Mutating an antibody Fv against a peptidase S24-like protein

The starting design is an antibody Fv that sits across several strands and loops of its target, a peptidase S24-like protein from Actinomycetes.

Target sequence: MMKVIAERLAAGETVSFRPTGSSMVPLIRSRQLVTVAPCDPAAVEVGDIVLARVAGAVYLHLVSAVDHARGRVRISNNRGRVNGWTNHARVYGICVAVDGNPRPRTAGKAL

Starting design: VH: EVQLVQSGAEVKKPGESLKISCKGSGYTFTSYPLGWVRQMPGKGLEWMGIIYPRISYTRYSPSFQGQVTISADKSITTAYLQWSSLKASDTAMYYCARDHPPEGLLYWGQGTLVTVSS VL: DIVMTQTPLSSPVTLGQPASISCRSSQSLVSDDGDNLLSWLQQRPGQPPRLLIYDASKRASGVPDRFSGSGAGTDFTLKISRVEAEDVGVYYCMQILEQPRTFGGGTKVEIK

The two are predicted to dock like this:
């Protein structure tokens, strides 16, 4: 499911879908409607939720660190477990809304 | 340059409240999470929790959940650690620390010594 | 919580001789991208902690090359190739794979 959403974002499409699981609670609860837009990866900040690939897997997870000098971001789930670093080319989109409620300071980051 | 400056040492009695501070300067405060670390006298380091100031989000170590409050005031680039009712066992040195990707906790405050005694 | 076990508790060394500190984690510290998320900190007497090593083996900015980290998975080592007087203090390992972050119990390095 996440890989198909990543392909649609790469084509410039904003995507809404209902992810499952508890790894992002309370930021995203299971089956809430999330809206993810294509983004400028260089504008991504700590605290954003992104769709990104780490080591072959695609996650909708929290940005826990940004390394501007090396052009990469680190993502983790909201239980605090780190997935790893990924480069800007593997950041596919930014979560702009959950159940229709806009996420803070994301509007200027969407393309 | 990045600096974390903590509030001064405190001497308190059990049952009193306390709020200590960590002021960040030389960087965009909302761009980095900030953690709190406890060191009891003669003991090692303990992770207390972390705050993400941009989204006002905190995460506590389980042993500190409900025991302290971590907060921040973005307008004055300051994080806080707060007790509603101190115990003698809260006597410790408290550090704030900021992440510096990719390295980690490169920046530390000077520490705030809290002494709680009858 | 990930438990971090550090040995030895105390490491008295002769000035100019090597020191070696061991850290073992209760579970693998490897993230999904293959990094070993283990840091080493130094705390000199009366000072806040200082980051020495991240990702098990990478030196933080300004750390002398006599400090080296090695290991993977659950077993890690900090080495000081030639101990200097300024290296006196307590050394901690810390895992950053998951919250809560957890520390080893510390190793006191002192000159004998």
């Amino acid at each position: 499911m996440m890989k198909v959403i990543a392909e649609r974002l790469a084509a410039g499409e904003t995507v809404s879908f209902r992810p499952t699981g508890s790894s992002m609670v309370p930021l995203i609860r299971s089956r809430q409607l999330v809206t993810v837009a294509p983004c400028d990866p260089a504008a991504v900040e700590v605290g954003d939720i992104v769709l990104a690939r780490v080591a072959g897997a695609v996650y909708l997870h929290l940005v826990s660190a940004v390394d501007h000098a090396r052009g990469r971001v680190r993502i983790s789930n909201n239980r605090g477990r780190v997935n790893g670093w990924t480069n800007h080319a593997r950041v596919y989109g930014i979560c702009v809304a959950v159940d229709g409620n806009p996420r803070p300071r994301t509007a200027g980051k969407a393309l | 340059e990045v600096q974390l400056v903590q509030s001064g040492a405190e001497v308190k009695k059990p049952g009193e409240s306390l709020k200590i501070s960590c002021k960040g300067s030389g960087y965009t405060f909302t761009s980095y999470p900030l953690g709190w670390v406890r060191q009891m006298p003669g003991k090692g380091l303990e992770w207390m929790g972390i705050i993400y100031p941009r989204i006002s989000y905190t995460r506590y170590s389980p042993s500190f959940q409900g025991q302290v409050t971590i907060s921040a005031d973005k307008s004055i680039t300051t994080a806080y650690l707060q007790w509603s009712s101190l115990k003698a066992s809260d006597t410790a040195m408290y550090y704030c620390a900021r992440d510096h990707p990719p390295e980690g906790l490169l920046y530390w405050g000077q520490g705030t010594l809290v002494t709680v005694s009858s | 919580d990930i438990v971090m076990t550090q040995t030895p508790l105390s490491s008295p060394v002769t000035l100019g001789q090597p020191a070696s500190i061991s850290c073992r984690s209760s579970q693998s510290l490897v993230s999904d991208d293959g990094d070993n998320l283990l840091s080493w900190l130094q705390q000199r007497p009366g000072q806040p902690p200082r980051l020495l090593i991240y990702d098990a083996s990478k030196r933080a900015s300004g750390v002398p090359d006599r400090f080296s980290g090695s290991g993977a998975g659950t077993d890690f080592t900090l080495k000081i190739s030639r101990v200097e007087a300024e290296d006196v203090g307590v050394y901690y390992c810390m895992q950053i794979l998951e919250q809560p972050r957890t520390f080893g119990g510390g190793t006191k390095v002192e000159i004998k």

Binder residues are marked VH or VL and numbered sequentially along each chain, not by an antibody scheme. Unmarked residues belong to the target.

CDR-H2 reaches the target segment from Glu45 to Asp48, where VH Arg54 forms salt bridges, and also meets Asn78 and Arg79. CDR-H3 rests near Ala65 and Trp85 and pairs VH Asp99 with Arg74. CDR-L1 and CDR-L3 follow the stretch from Gly80 to Trp85, partly through hydrogen bonds between backbones. All structures and outcomes here come from computation, not from laboratory measurement. Each trial mutates the best design so far, called the current lead, and is compared with it.

1. What happens when VH P101Y is combined with VL D32W? The calculation strongly disfavors the pair. In the current lead, VH Pro101 in CDR-H3 lies against Ala65, Val66, Asp67 and Trp85, while VL Asp32 in CDR-L1 hydrogen-bonds to Tyr59 and Asn83 and forms a salt bridge with Arg81. The variant cannot be placed reliably on the target. Large aromatic rings may crowd these sites, but the two effects cannot be separated.

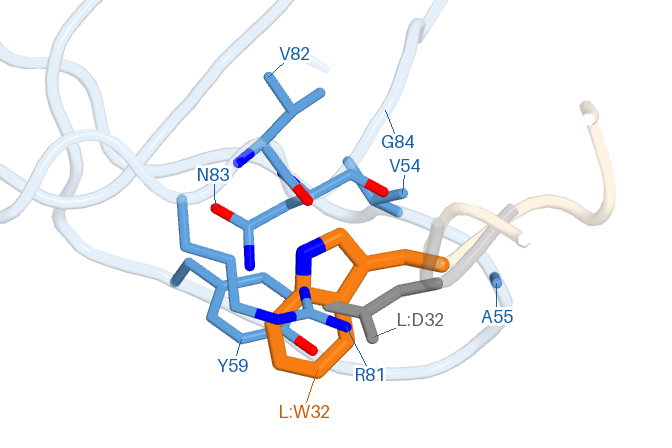
VL D32W laid onto the earlier design's pose, with the old side chain gray, the new one orange and target residues, including Tyr59, Arg81 and Asn83, blue. These views use one predicted model apiece and draw its polar contacts as dashes; the text counts only contacts that most of the models share.

2. How do VH S31Y and VH Y57R fare together? They are heavily disfavored. VH Ser31 in CDR-H1 only grazes Val46, whereas VH Tyr57 in CDR-H2 rests on Asn78 and hydrogen-bonds to it. No dependable binding arrangement emerges for the variant. Either the added bulk at the first site or the positive charge at the second could be responsible.

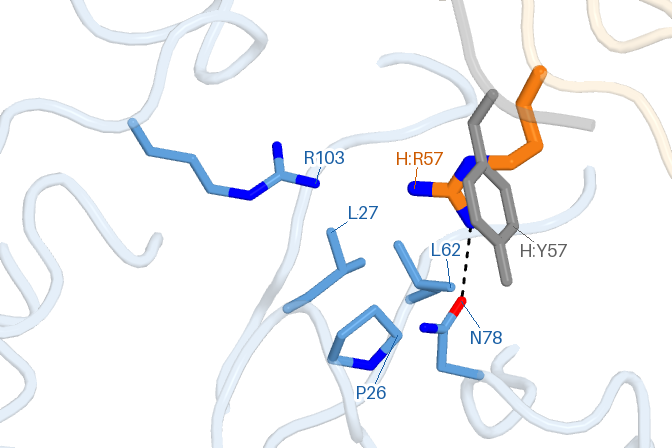
VH Y57R beside target Leu27, Leu62, Asn78 and Arg103.

3. What does VL E98N do on its own? It is disfavored by a wide margin. VL Glu98 in CDR-L3 lies against Arg81, and with asparagine there the modelled complex becomes uncertain. The new side chain is shorter and neutral, so it plausibly gives up both reach and attraction to this arginine-bearing loop.

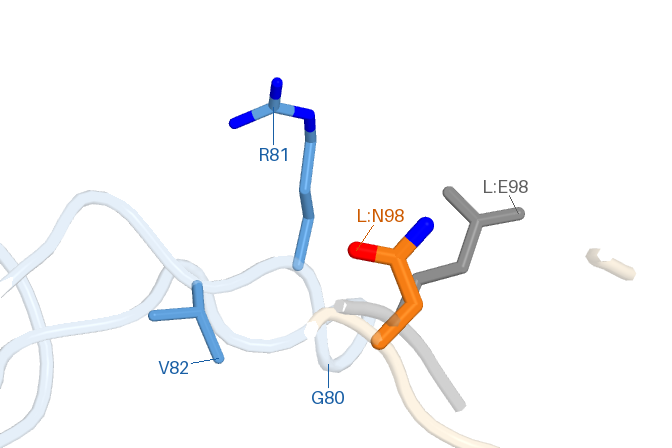
VL E98N laid onto the earlier design's pose, with target Gly80, Arg81 and Val82.

4. Where does VH R59A with VL I96L leave the design? The calculation disfavors it sharply. VH Arg59 in CDR-H2 hydrogen-bonds to the backbone of Asn78 and Arg79, while VL Ile96 in CDR-L3 just brushes Arg74 and Val82. The variant has no trustworthy placement. Alanine cannot supply arginine's side-chain hydrogen bonds, which suggests a cause, although leucine's different branching may also matter.

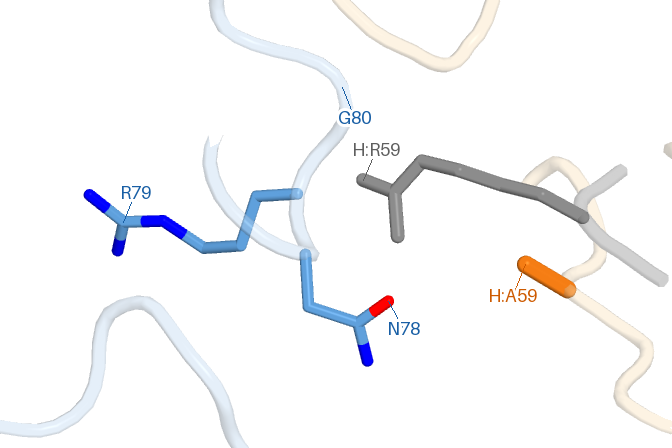
VH R59A next to target Asn78, Arg79 and Gly80.

5. What is the effect of VH P101R alone? This mutation is strongly disfavored. The compact proline ring fits against the strand residues Ala65 to Asp67 and Trp85, and its replacement leaves the docking unresolved. Proline also restricts the backbone, so a long, flexible arginine may disturb both the local fit and the shape of CDR-H3.

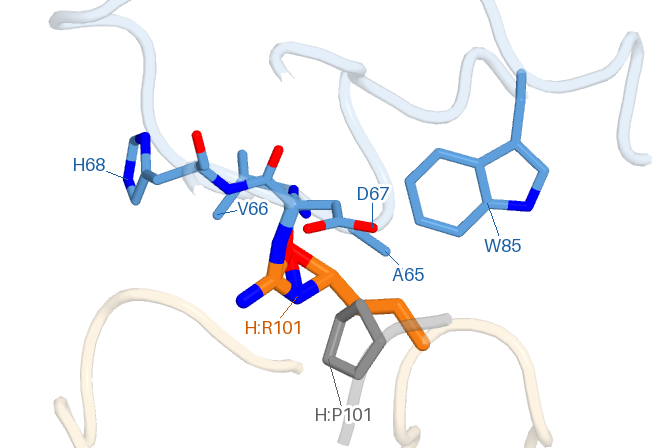
VH P101R with target Ala65, Val66, Asp67 and Trp85.

6. How does the calculation judge VL L37D? It disfavors the mutation heavily. VL Leu37 in CDR-L1 makes a hydrophobic contact with Val82, and no reliable contacts can be read for the aspartate. A carboxylate is costly to bury against a nonpolar side chain, which probably explains the result.

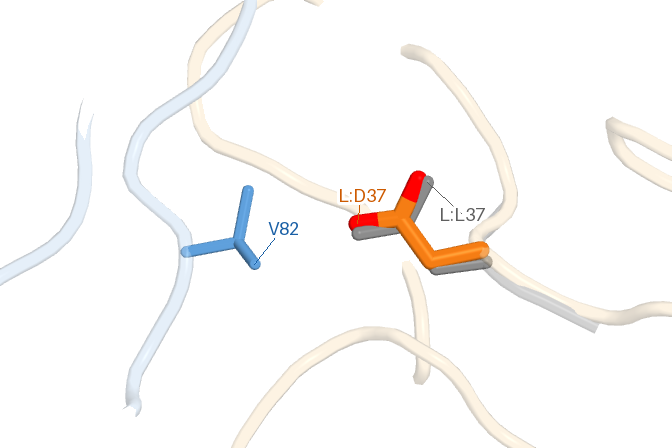
VL L37D laid onto the earlier design's pose, beside target Val82.

7. What follows from VL D33I? The variant is greatly disfavored. VL Asp33 in CDR-L1 sits against Gly84, hydrogen-bonds to the backbone of Trp85 and pairs its own backbone with that of Asn83. With isoleucine, the Fv's position is in doubt. A branched hydrocarbon side chain cannot form hydrogen bonds, so it seems poorly suited to this exposed target backbone.

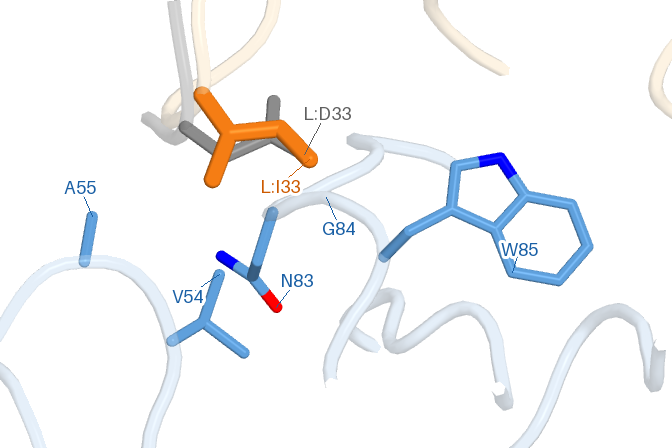
VL D33I near target Asn83, Gly84 and Trp85.

8. What comes of pairing VH P33I with VL D33N? The calculation strongly favors the pair, and both mutations enter the current lead. In CDR-H1, VH Pro33 only skims Val46 and Ser64, whereas isoleucine settles against Ser64. VL Asn33 keeps the Gly84 contact and the hydrogen bond to Trp85, though the backbone bond to Asn83 is lost. Elsewhere, VH Tyr52 trades Leu62 for Gly47 and Ser64, and VH Tyr57 reaches Leu27. Fuller packing around Ser64 may help, as may a neutral side chain that still hydrogen-bonds, but neither mutation can be credited alone.

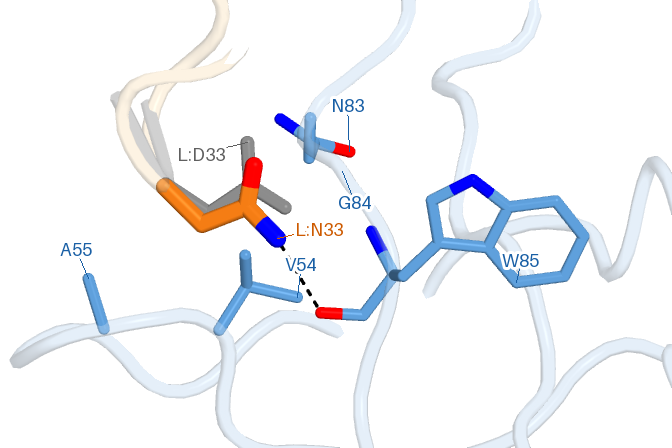
VL D33N near target Asn83, Gly84 and Trp85.

9. How does the design respond to VH Y57K plus VH P101Q? It is disfavored by a large margin. VH Lys57 retains the Leu27 contact and the hydrogen bond to Asn78 but no longer packs against the latter. VH Gln101 gives up proline's seat on the strands and only grazes Trp85. The rest of CDR-H3 rearranges: VH His100 meets Ser64, VH Pro102 shifts from Arg70 to Asp67, and VH Asp99 loses its salt bridge with Arg74. This fits a role for proline in shaping the loop, though the lysine may contribute.

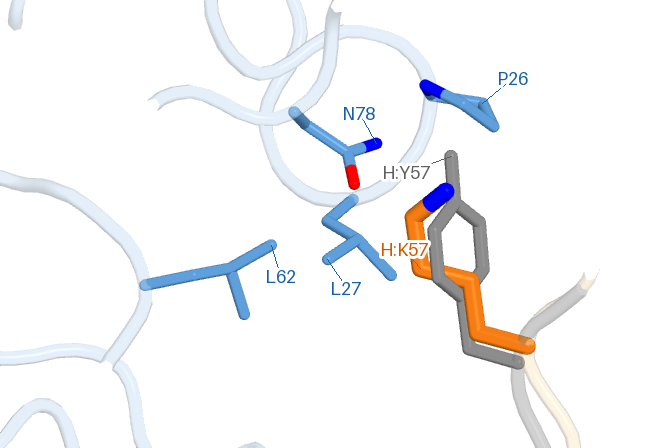
VH Y57K among target Pro26, Leu27, Leu62 and Asn78.

10. Does VL E98Q make a difference? Yes, the calculation strongly disfavors it. Glutamate lies against Arg81 in the current lead, while the glutamine variant yields no convincing complex. Glutamine has nearly the same size and reach but no charge. Together with trial 3, this suggests that the negative charge is what matters here.

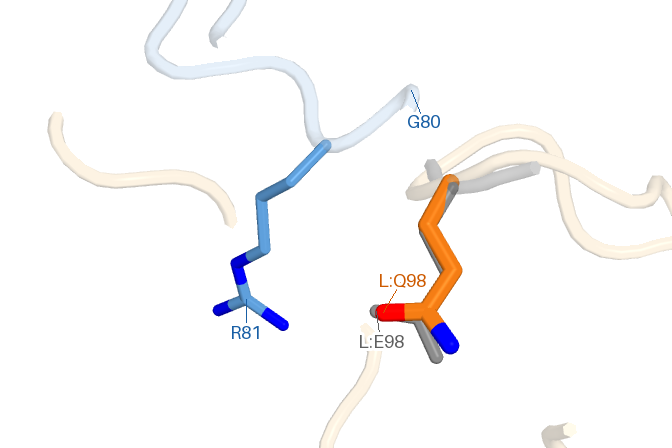
VL E98Q beside target Gly80 and Arg81.

11. How does VH Y57N fare? It is favored and joins the current lead. Asparagine keeps the Leu27 contact and the hydrogen bond to Asn78, without tyrosine's packing against Asn78. VH Tyr52 regains Leu62, while VL Asp32 loses a hydrogen bond to Asn83. A small, neutral amide may do the necessary polar work while leaving more room for VH Tyr52.

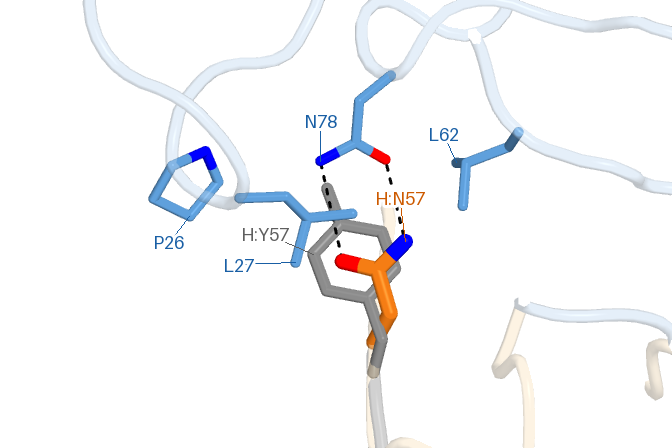
VH Y57N among target Pro26, Leu27, Leu62 and Asn78.

12. What does VL D32A change? The calculation is about indifferent to it, so the current lead stays. Alanine loses aspartate's hydrogen bond to Tyr59 and its packing against Asn83, and VH Arg59 stops leaning on Arg79. The backbone hydrogen bond to Asn83 survives, which suggests that the main chain matters more than the side chain at this CDR-L1 position.

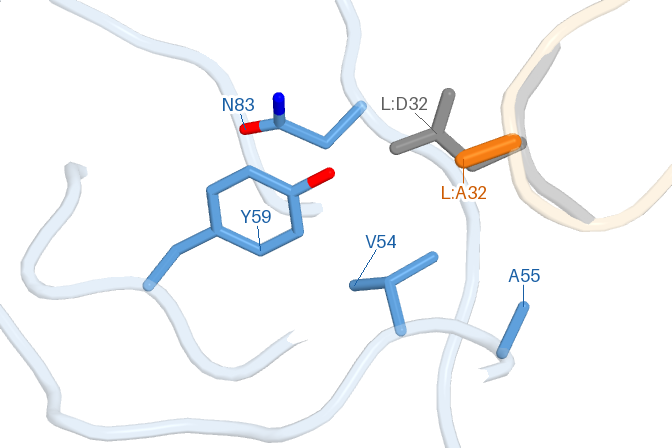
VL D32A with target Val54, Ala55, Tyr59 and Asn83.

13. And what about VL D32L? It is neither favored nor disfavored, and aspartate is retained. Leucine keeps the packing and backbone bond with Asn83 and replaces the Tyr59 hydrogen bond with nonpolar contacts to Val54 and Tyr59. The new packing may simply offset the lost polar interaction, although the alanine result points to a tolerant site.

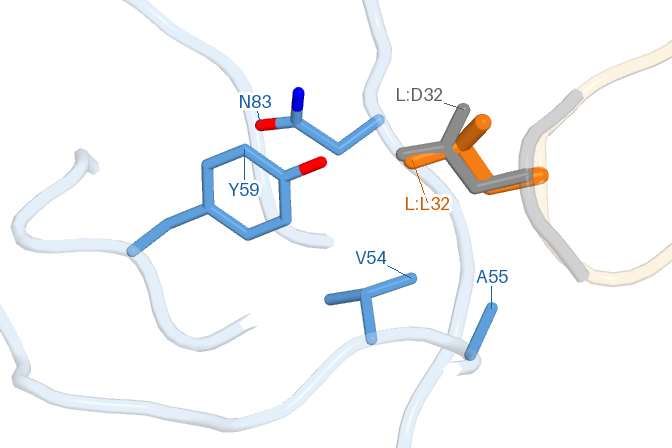
VL D32L with target Val54, Ala55, Tyr59 and Asn83.

14. What results from VH N57Y together with VH E103K? The combination is heavily disfavored. VH Asn57 touches Leu27 and hydrogen-bonds to Asn78, while VH Glu103 in CDR-H3 has no lasting target contact. The variant cannot be docked with confidence. It differs from the well-placed design of trial 8 only by VH E103K, which implicates the charge reversal. Direct contacts do not explain this, but lysine might unsettle the loop or be repelled by the target's arginines.

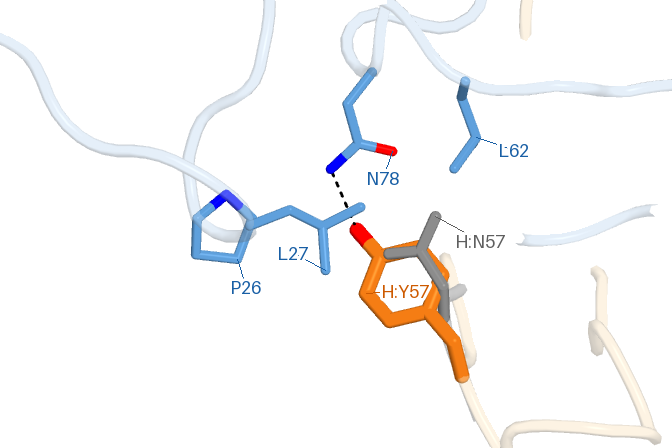
VH N57Y among target Pro26, Leu27, Leu62 and Asn78.

15. What is the effect of VL Q99Y? The calculation favors it, and it is carried forward. VL Gln99 in CDR-L3 rests on Gly80 and shares a backbone hydrogen bond with it. Tyrosine loses that bond but covers both Arg79 and Gly80, while VH Arg59 gives up its packing against Arg79. VL Asp32 and VL Asn33 also recover their lost hydrogen bonds to Asn83. A flat ring plausibly suits the open surface beside a glycine and the aliphatic stem of an arginine.

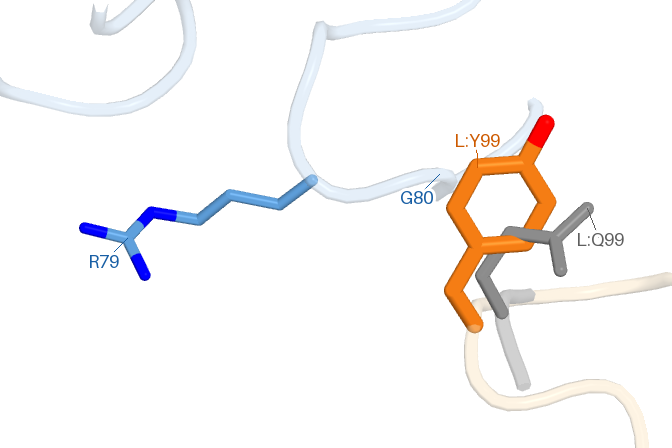
VL Q99Y beside target Arg79 and Gly80.

The best design overall comes from trial 15 and carries VH P33I, VH Y57N, VL D33N and VL Q99Y. The calculation strongly favors it over the start, and its interface is predicted with confidence.

Final design: VH: EVQLVQSGAEVKKPGESLKISCKGSGYTFTSYILGWVRQMPGKGLEWMGIIYPRISNTRYSPSFQGQVTISADKSITTAYLQWSSLKASDTAMYYCARDHPPEGLLYWGQGTLVTVSS VL: DIVMTQTPLSSPVTLGQPASISCRSSQSLVSDNGDNLLSWLQQRPGQPPRLLIYDASKRASGVPDRFSGSGAGTDFTLKISRVEAEDVGVYYCMQILEYPRTFGGGTKVEIK

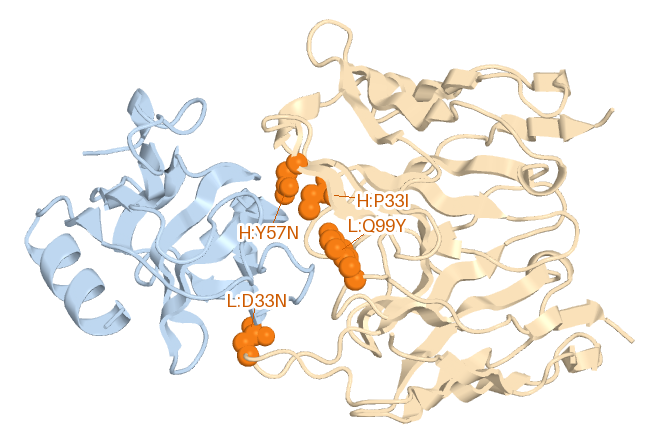
The whole final complex, with the target pale blue, the binder pale orange and side chains that differ from the start as orange spheres.

What does this target want from a binder? Along Arg79 to Trp85, the predictions favor an aromatic ring at VL 99, a negative charge at VL 98 for the salt bridge it finally forms with Arg81, a hydrophobic side chain at VL 37 against Val82, and a small hydrogen-bonding one at VL 33. VL 32 accepts aspartate, alanine or leucine, each of which keeps the backbone bond to Asn83.

On the VH side, they favor proline at 101 against the strands, a compact neutral amide at 57 for Asn78, and isoleucine at 33, tested only alongside VL D33N. VH Tyr52 and the salt bridges of VH Arg54 and VH Asp99 also support the modelled interface, though these residues are never mutated. VH Arg59, which hydrogen-bonds to the target backbone, appears worth keeping.

The predictions argue against neutralizing VL Glu98, replacing VH Pro101, putting an acidic side chain against Val82 or making VL 33 hydrophobic. Every variant that adds a lysine or arginine is also disfavored, often with a second mutation present, which suggests caution with extra positive charge on this arginine-rich surface.